The target is a bacterial cyclic nucleotide-binding domain-containing protein.

Target sequence: MDVSRLREIYLFKNLSERVLGEVAALAYTEEFNRGEKIVSEGEAGDKFYLILSGEVRISKTIVGIGEEALAILKPGNYFGEMALLDDESTRSADATADKRCTLSVITRRDLEQLLSQNKDLAYELLWSFVRTLSSRLRETNAKMTFLAAAGKFDR

Starting minibinder sequence: MSQLIRMAKRLVEKGDFDVAEAAIALAFLLFGDEDNPYYTEEQKKKGLAEIKEVYKEFKESKAKSQ

Here is the predicted structure of the unmutated complex.
């Protein structure tokens, strides 16, 4: 566990030292080599990923176009938050290690338990999800609309 | 029922209104956004109906506790 590395994550930067320590106690490390797929579009998942080092490419396969990169996530960013928020959702995109990555991982079960026991953390995390997901969702949808229109002209 | 909606409902029942409000806002974002790719249209419709009921309970419970 490395509390100082977790504070570099945008979602956590303003958390109290006590709350950050509780999150760090739940987190564990996974490493991925360049080119390894971390999550696959359409699969169920239960892990939330925090990027400590490396870069993660977020992409979707679009009918008529192929694989299109939606984002390159750098250290300080996170992904896979839907696994925390809803057990009925699936992964909305692929995540692939674009460089060798070190990721901190929190499972849905562990985070649910923490959120139920720690209201200050729950308040801060839920509002951070609202802000971040709202931004990512609109950006992703705009790219999908543009790519669909472009594919129309290639026919 | 979505995990997020169940959490929001429990928070309202416990009187944790600040946290409940955050959970409810997130649920409206996810289920009320027609362009959200995480759910089918049926899941969005069901989730939206469910969170509207939780929001009604939230407003009533908060008003009585204030």
């Amino acid at each position: 566990m490395d509390v100082s590395r977790l504070r570099e994550i945008y979602l956590f930067k303003n958390l109290s030292e006590r709350v950050l320590g509780e999150v760090a106690a739940l987190a564990y490390t996974e490493e991925f080599n360049r080119g390894e797929k971390i999550v696959s579009e359409g699969e169920a998942g239960d892990k939330f990923y925090l990027i400590l080092s490396g870069e993660v490419r977020i992409s979707k396969t679009i009918v008529g176009i192929g694989e299109e990169a939606l984002a390159i996530l750098k250290p300080g960013n996170y992904f896979g938050e839907m696994a925390l928020l809803d057990d009925e959702s699936t992964r909305s995109a692929d995540a692939t290690a674009d460089k060798r990555c070190t990721l901190s991982v929190i499972t849905r079960r562990d985070l649910e338990q923490l959120l139920s026991q720690n209201k200050d953390l729950a308040y801060e995390l839920l509002w951070s999800f609202v802000r971040t997901l709202s931004s990512r969702l609109r950006e992703t949808n705009a790219k999908m609309t543009f790519l669909a229109a472009a594919g129309k002209f290639d026919r | 029922m979505s995990q997020l909606i169940r959490m929001a409902k429990r928070l309202v029942e416990k009187g944790d209104f600040d946290v409940a409000e955050a959970a409810i806002a997130l649920a409206f974002l996810l289920f009320g956004d027609e362009d959200n790719p995480y759910y089918t249209e049926e899941q969005k419709k069901k989730g939206l109906a469910e969170i509207k009921e939780v929001y009604k309970e939230f407003k009533e419970s908060k008003a009585k506790s204030q």

All structures and binding effects described here are computed, not measured.

## Variant 1: K14H and L26M

Problem: Do K14H and L26M together help or harm binding?

Solution: They harm predicted binding. In the starting design, the first baseline, binder L26 rests against target L85, F129 and V130, while binder K14 only grazes target S116. The variant cannot be placed reliably. Flexible methionine may fit this hydrophobic patch less well, but either replacement could be responsible.

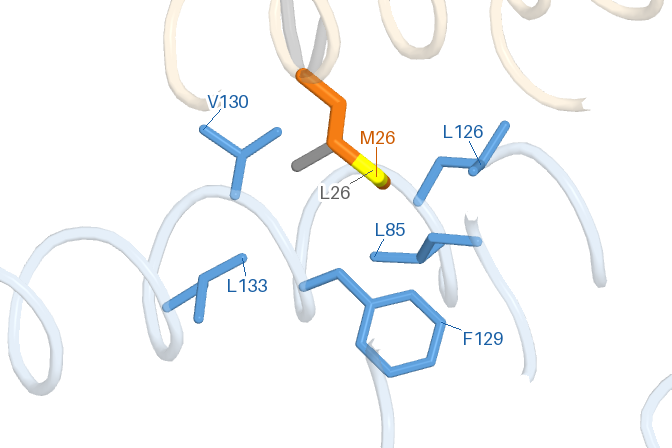
L26M overlaid on the baseline pose, with the old side chain gray, the new one orange and target residues, including L85, F129 and V130, blue. In every panel, a dashed line is a polar contact in that particular model; the discussion ignores those that don't recur across predictions.

## Variant 2: V19M

Problem: Does V19M lose or gain affinity relative to the baseline?

Solution: It loses a great deal of predicted affinity. Binder V19, on helix 2, nestles against target K119 and A122. No dependable pose emerges with methionine, whose longer side chain may not fit there.

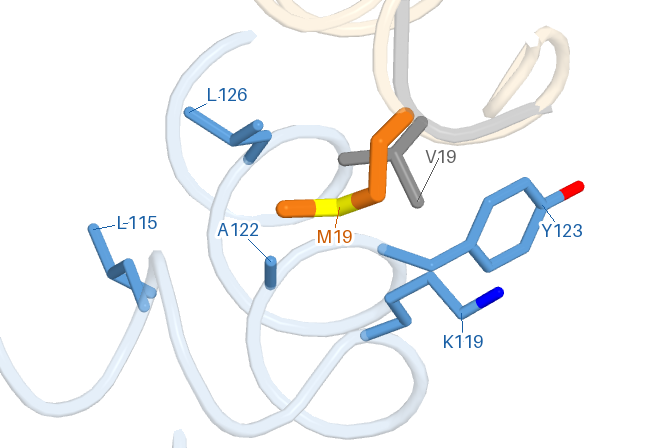
V19M overlaid on the baseline pose, near target K119, A122 and Y123.

## Variant 3: L4D and D18N

Problem: What is the call on L4D with D18N: keep, cut or indifferent?

Solution: Cut; modelled binding worsens sharply. Binder L4 shares a backbone hydrogen bond with target L85, and binder D18 lies against target Y123. The variant's placement is uncertain. A new negative charge near target L85 and acidic D86 is a plausible cause, though D18N may contribute.

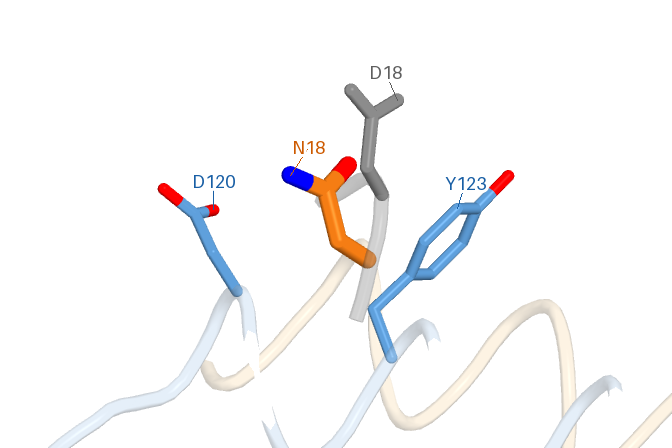
D18N beside target D120 and Y123.

## Variant 4: Y39W

Problem: Does Y39W tend to improve or spoil binding?

Solution: It is predicted to spoil it badly. Binder Y39, in a loop, touches target M82 and hydrogen-bonds to target D86. Tryptophan is bulkier and lacks the hydroxyl, which may explain why no convincing pose is found.

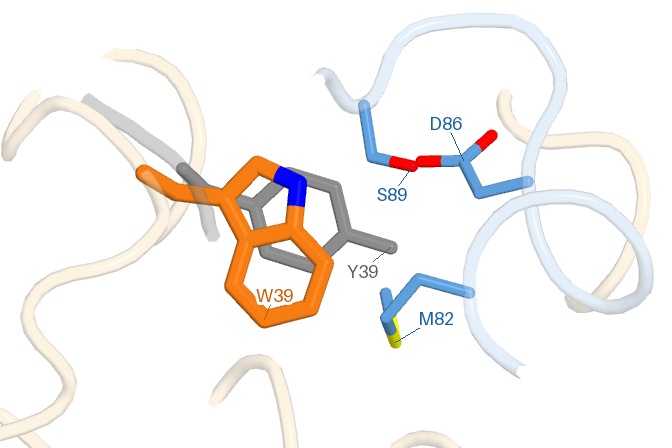
Y39W overlaid on the baseline pose, near target M82, D86 and S89.

## Variant 5: K14Y and V19I

Problem: Would K14Y with V19I count as affinity-maturing?

Solution: No, the pair erodes predicted affinity. Binder K14 only skims target S116, whereas binder V19 sits against target K119 and A122; the new contacts are uncertain. Alongside V19M, this suggests limited room at position 19, although K14Y cannot be ruled out.

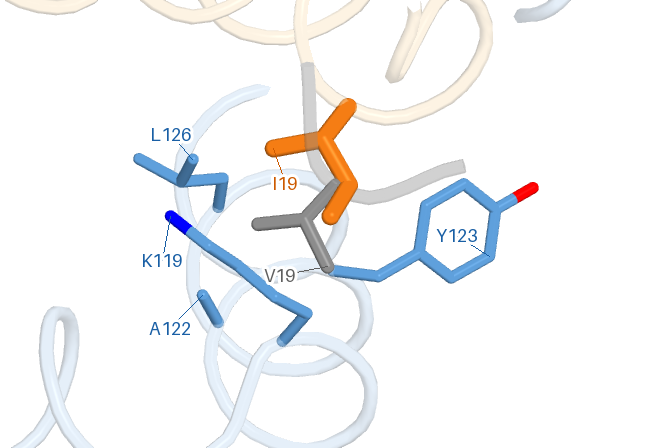
V19I among target K119, A122, Y123 and L126.

## Variant 6: L11W

Problem: Does L11W reduce affinity for the target?

Solution: No, it raises predicted affinity and joins the baseline. Binder L11, on helix 1, has no consistent target contact, but tryptophan reaches target A122 and L126. Its large ring probably covers enough hydrophobic surface to outweigh losses elsewhere, including hydrogen bonds from binder Q3 and L4 to the target's backbone.

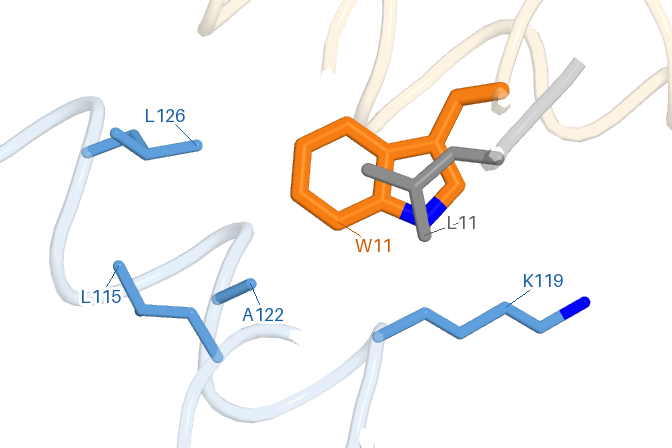
L11W with target L115, K119, A122 and L126.

## Variant 7: Q3M and L29I

Problem: Do Q3M and L29I help or harm binding?

Solution: They help predicted binding, and both are carried forward. Binder Q3 hydrogen-bonds to target E112; methionine instead lies along target D87, R108 and E112, with its backbone bonding to target D86 and D87. Isoleucine at binder position 29 retains target V130 and L137 but gives up L133 and S134. Methionine's broader packing may explain the gain, but neither replacement is tested alone.

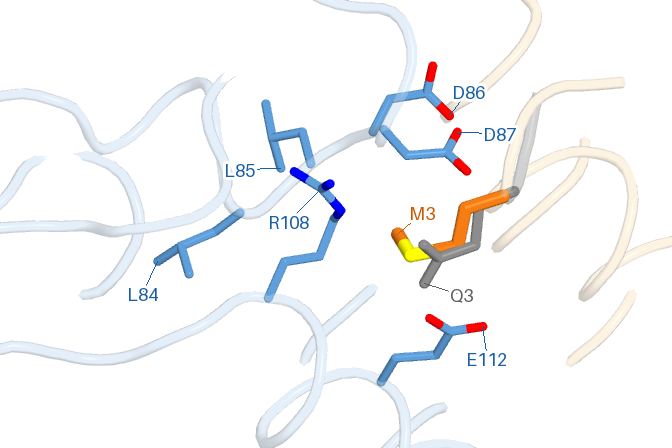
Q3M with target D86, D87, R108 and E112.

## Variant 8: S2E and E21D

Problem: Does the variant with S2E and E21D lose or gain affinity?

Solution: It is predicted to lose heavily. Binder S2 hydrogen-bonds to target D86; glutamate forfeits that bond and brings negative charge close to target D87 and E88. Binder position 21 touches target W127 either way, so repulsion at position 2 seems the likelier cause.

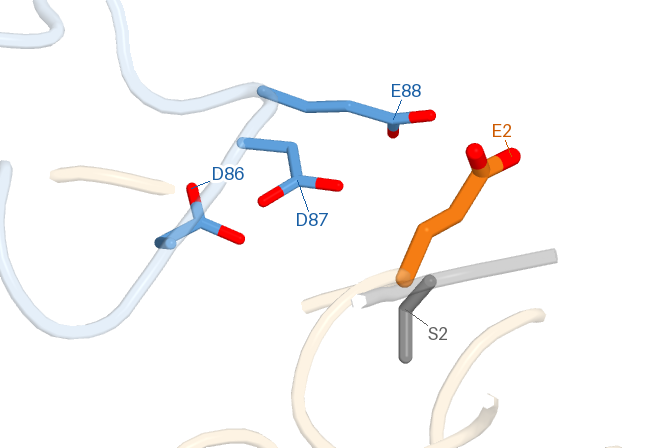
S2E beside target D86, D87 and E88.

## Variant 9: L26I and Y38L

Problem: Keep, cut or indifferent for L26I with Y38L?

Solution: Cut; computed binding is much worse. Binder position 26 keeps target V130 but trades target F129 for L126. Binder position 38 still meets target M82 and S92 but loses its backbone hydrogen bond with target T90. As with L26M, the shape of leucine 26 may matter, though both variants carry a second replacement.

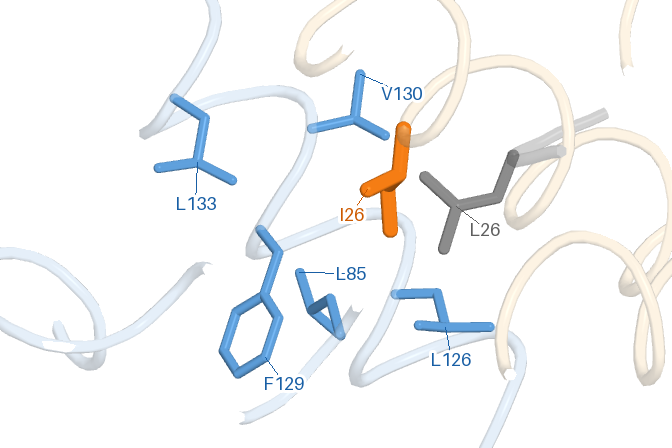
L26I among target L126, F129 and V130.

## Variant 10: E13Q and A22P

Problem: Do E13Q and A22P tend to improve or spoil binding?

Solution: They seem to do neither in the prediction, so the baseline stands. Binder position 13 has no lasting target contact before or after. Proline at 22 meets target L126 and W127 just as alanine does.

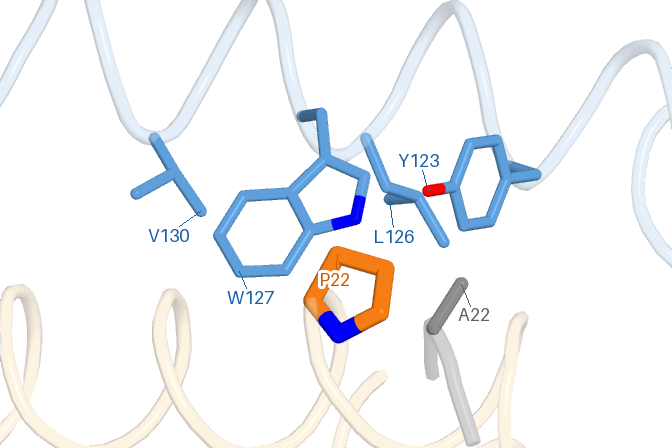
A22P facing target L126 and W127.

## Variant 11: M7F and Y38G

Problem: Would M7F with Y38G be considered affinity-maturing?

Solution: No, predicted affinity stays about flat, and neither is kept. Binder F7 retains target L115 and adds L126, while binder W11 exchanges target A122 and L126 for K119. Binder G38 loses tyrosine's contacts with target M82 and S92 but preserves the backbone bond to target T90. Gains and losses may cancel.

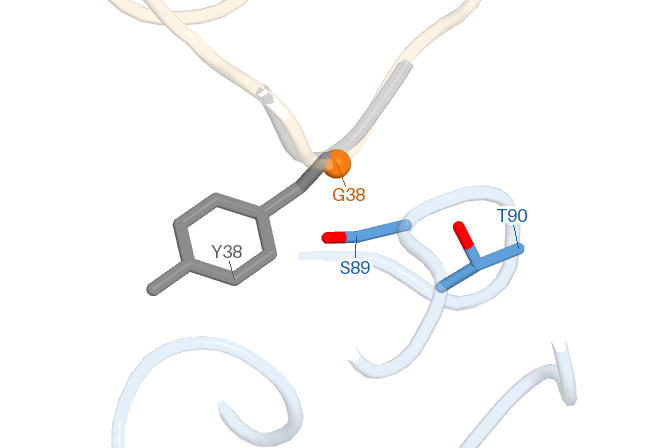
Y38G near target S89 and T90, with the old binder overlaid on the new pose.

## Variant 12: L4K and Y39L

Problem: Do L4K and Y39L reduce affinity?

Solution: Yes, they greatly reduce predicted affinity. Binder Y39 hydrogen-bonds to target D86 and touches target E88 and S89, while binder L4 brushes target L85, D86 and L126. The variant has no reliable pose. Losing the hydroxyl fits the Y39W result, but a charge at position 4 also echoes L4D, so either could matter.

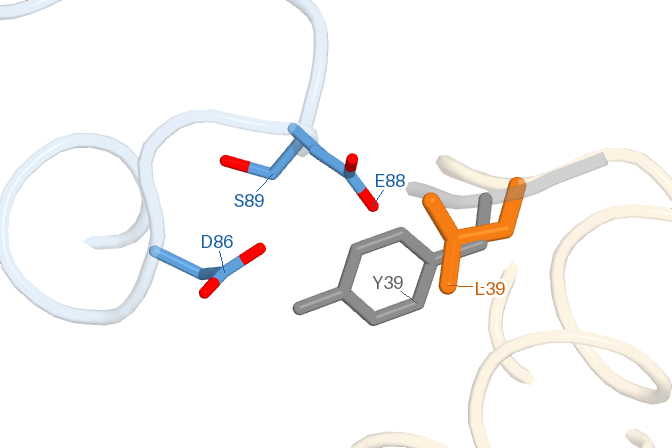
Y39L overlaid on the baseline pose, near target D86, E88 and S89.

## Variant 13: A22P

Problem: Does A22P alone help or harm binding?

Solution: Neither, really, by prediction, and alanine stays. Proline again preserves the contacts with target L126 and W127. It often disrupts helices, but may be tolerated this early in binder helix 2.

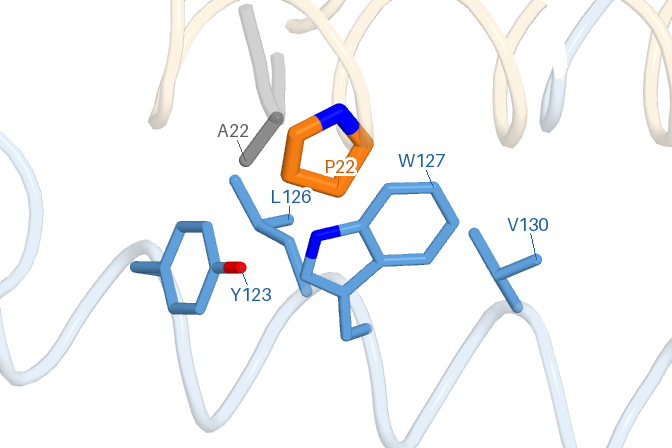
A22P with target Y123, L126, W127 and V130.

## Variant 14: S2G and Q43R

Problem: Is affinity lost or gained with S2G and Q43R?

Solution: Neither is predicted, and the baseline is unchanged. Binder G2 lacks serine's hydrogen bond to target D86. On binder helix 3, R43 replaces a hydrogen bond to the backbone of target E88 with salt bridges to target D86 and E88. These may merely offset the losses, which include binder Y38's contacts with target T90 and S92.

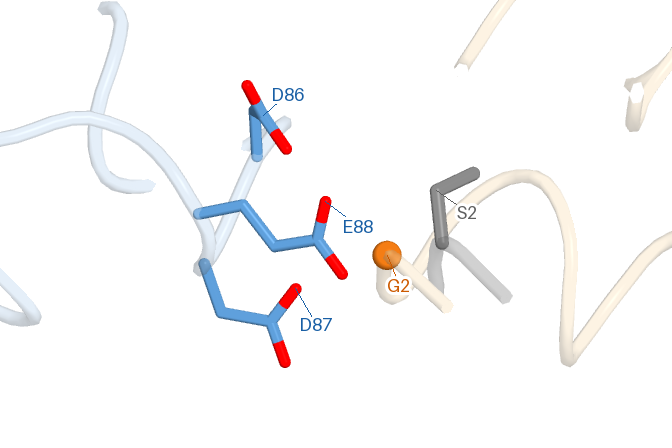
S2G beside target D86, D87 and E88.

## Variant 15: R10H and F31Y

Problem: What is the call on R10H with F31Y: keep, cut or indifferent?

Solution: Keep; predicted binding improves, and both enter the baseline. Binder R10 and F31 scarcely reach target S116 and D86, respectively. Histidine settles against S116 and hydrogen-bonds to its backbone, while tyrosine, with its added hydroxyl, bonds to D86. Both bonds plausibly help, but the pose also shifts, so the credit cannot be divided.

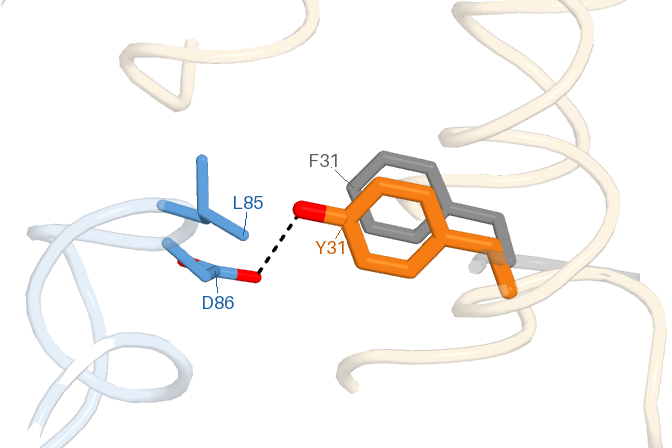
F31Y next to target L85 and D86.

## Variant 16: L30I

Problem: Does L30I tend to improve or spoil binding?

Solution: It seems to do neither to modelled binding, so leucine remains. Both isomers at binder position 30 touch target M82 and L85, suggesting that this patch accepts either shape.

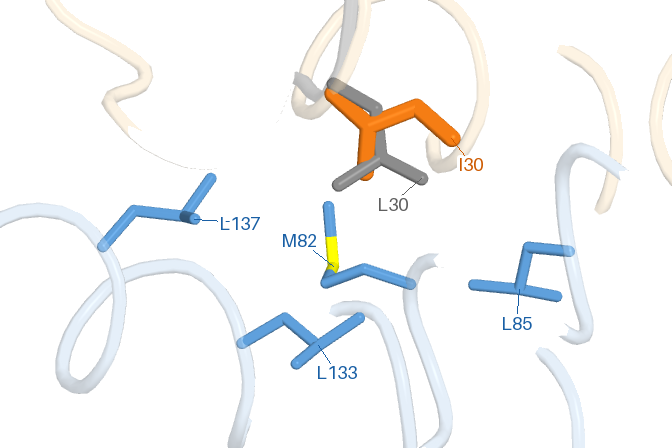
L30I with target M82, L85, L133 and L137.

## What the target wants

The best design combines Q3M, R10H, L11W, L29I and F31Y, and is predicted to bind far better than the start.

Final sequence: MSMLIRMAKHWVEKGDFDVAEAAIALAFILYGDEDNPYYTEEQKKKGLAEIKEVYKEFKESKAKSQ

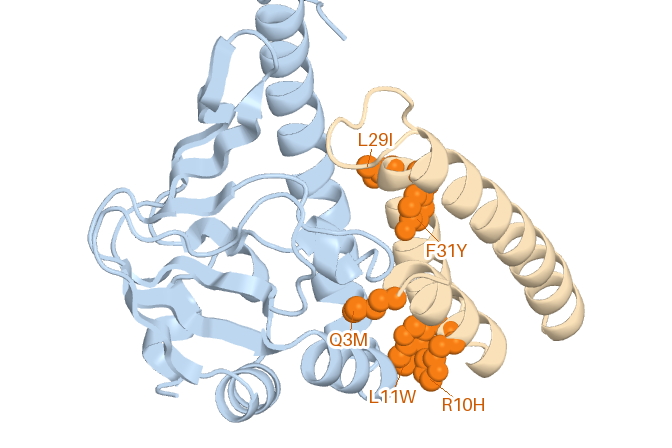
The final complex, with the target pale blue, the binder pale orange and side chains that differ from the start as orange spheres.

The predictions favor a hydrophobic face on binder helix 2, with V19, A22, L26, I29 and L30 covering target A122, L126, W127, F129, V130, M82 and L85. On binder helix 1, they favor a large aromatic at 11, the only gain traced to a single replacement, and, as parts of pairs, methionine at 3 and hydrogen-bonding histidine at 10. Near target D86, they favor hydrogen-bond donors, supplied by binder Y31 and Y39.

They argue against enlarging binder V19 or replacing Y39. With less certainty, because these replacements come in pairs, they also disfavor charge at binder position 4, reshaping L26, and an acidic residue at 2 beside the target's acidic loop.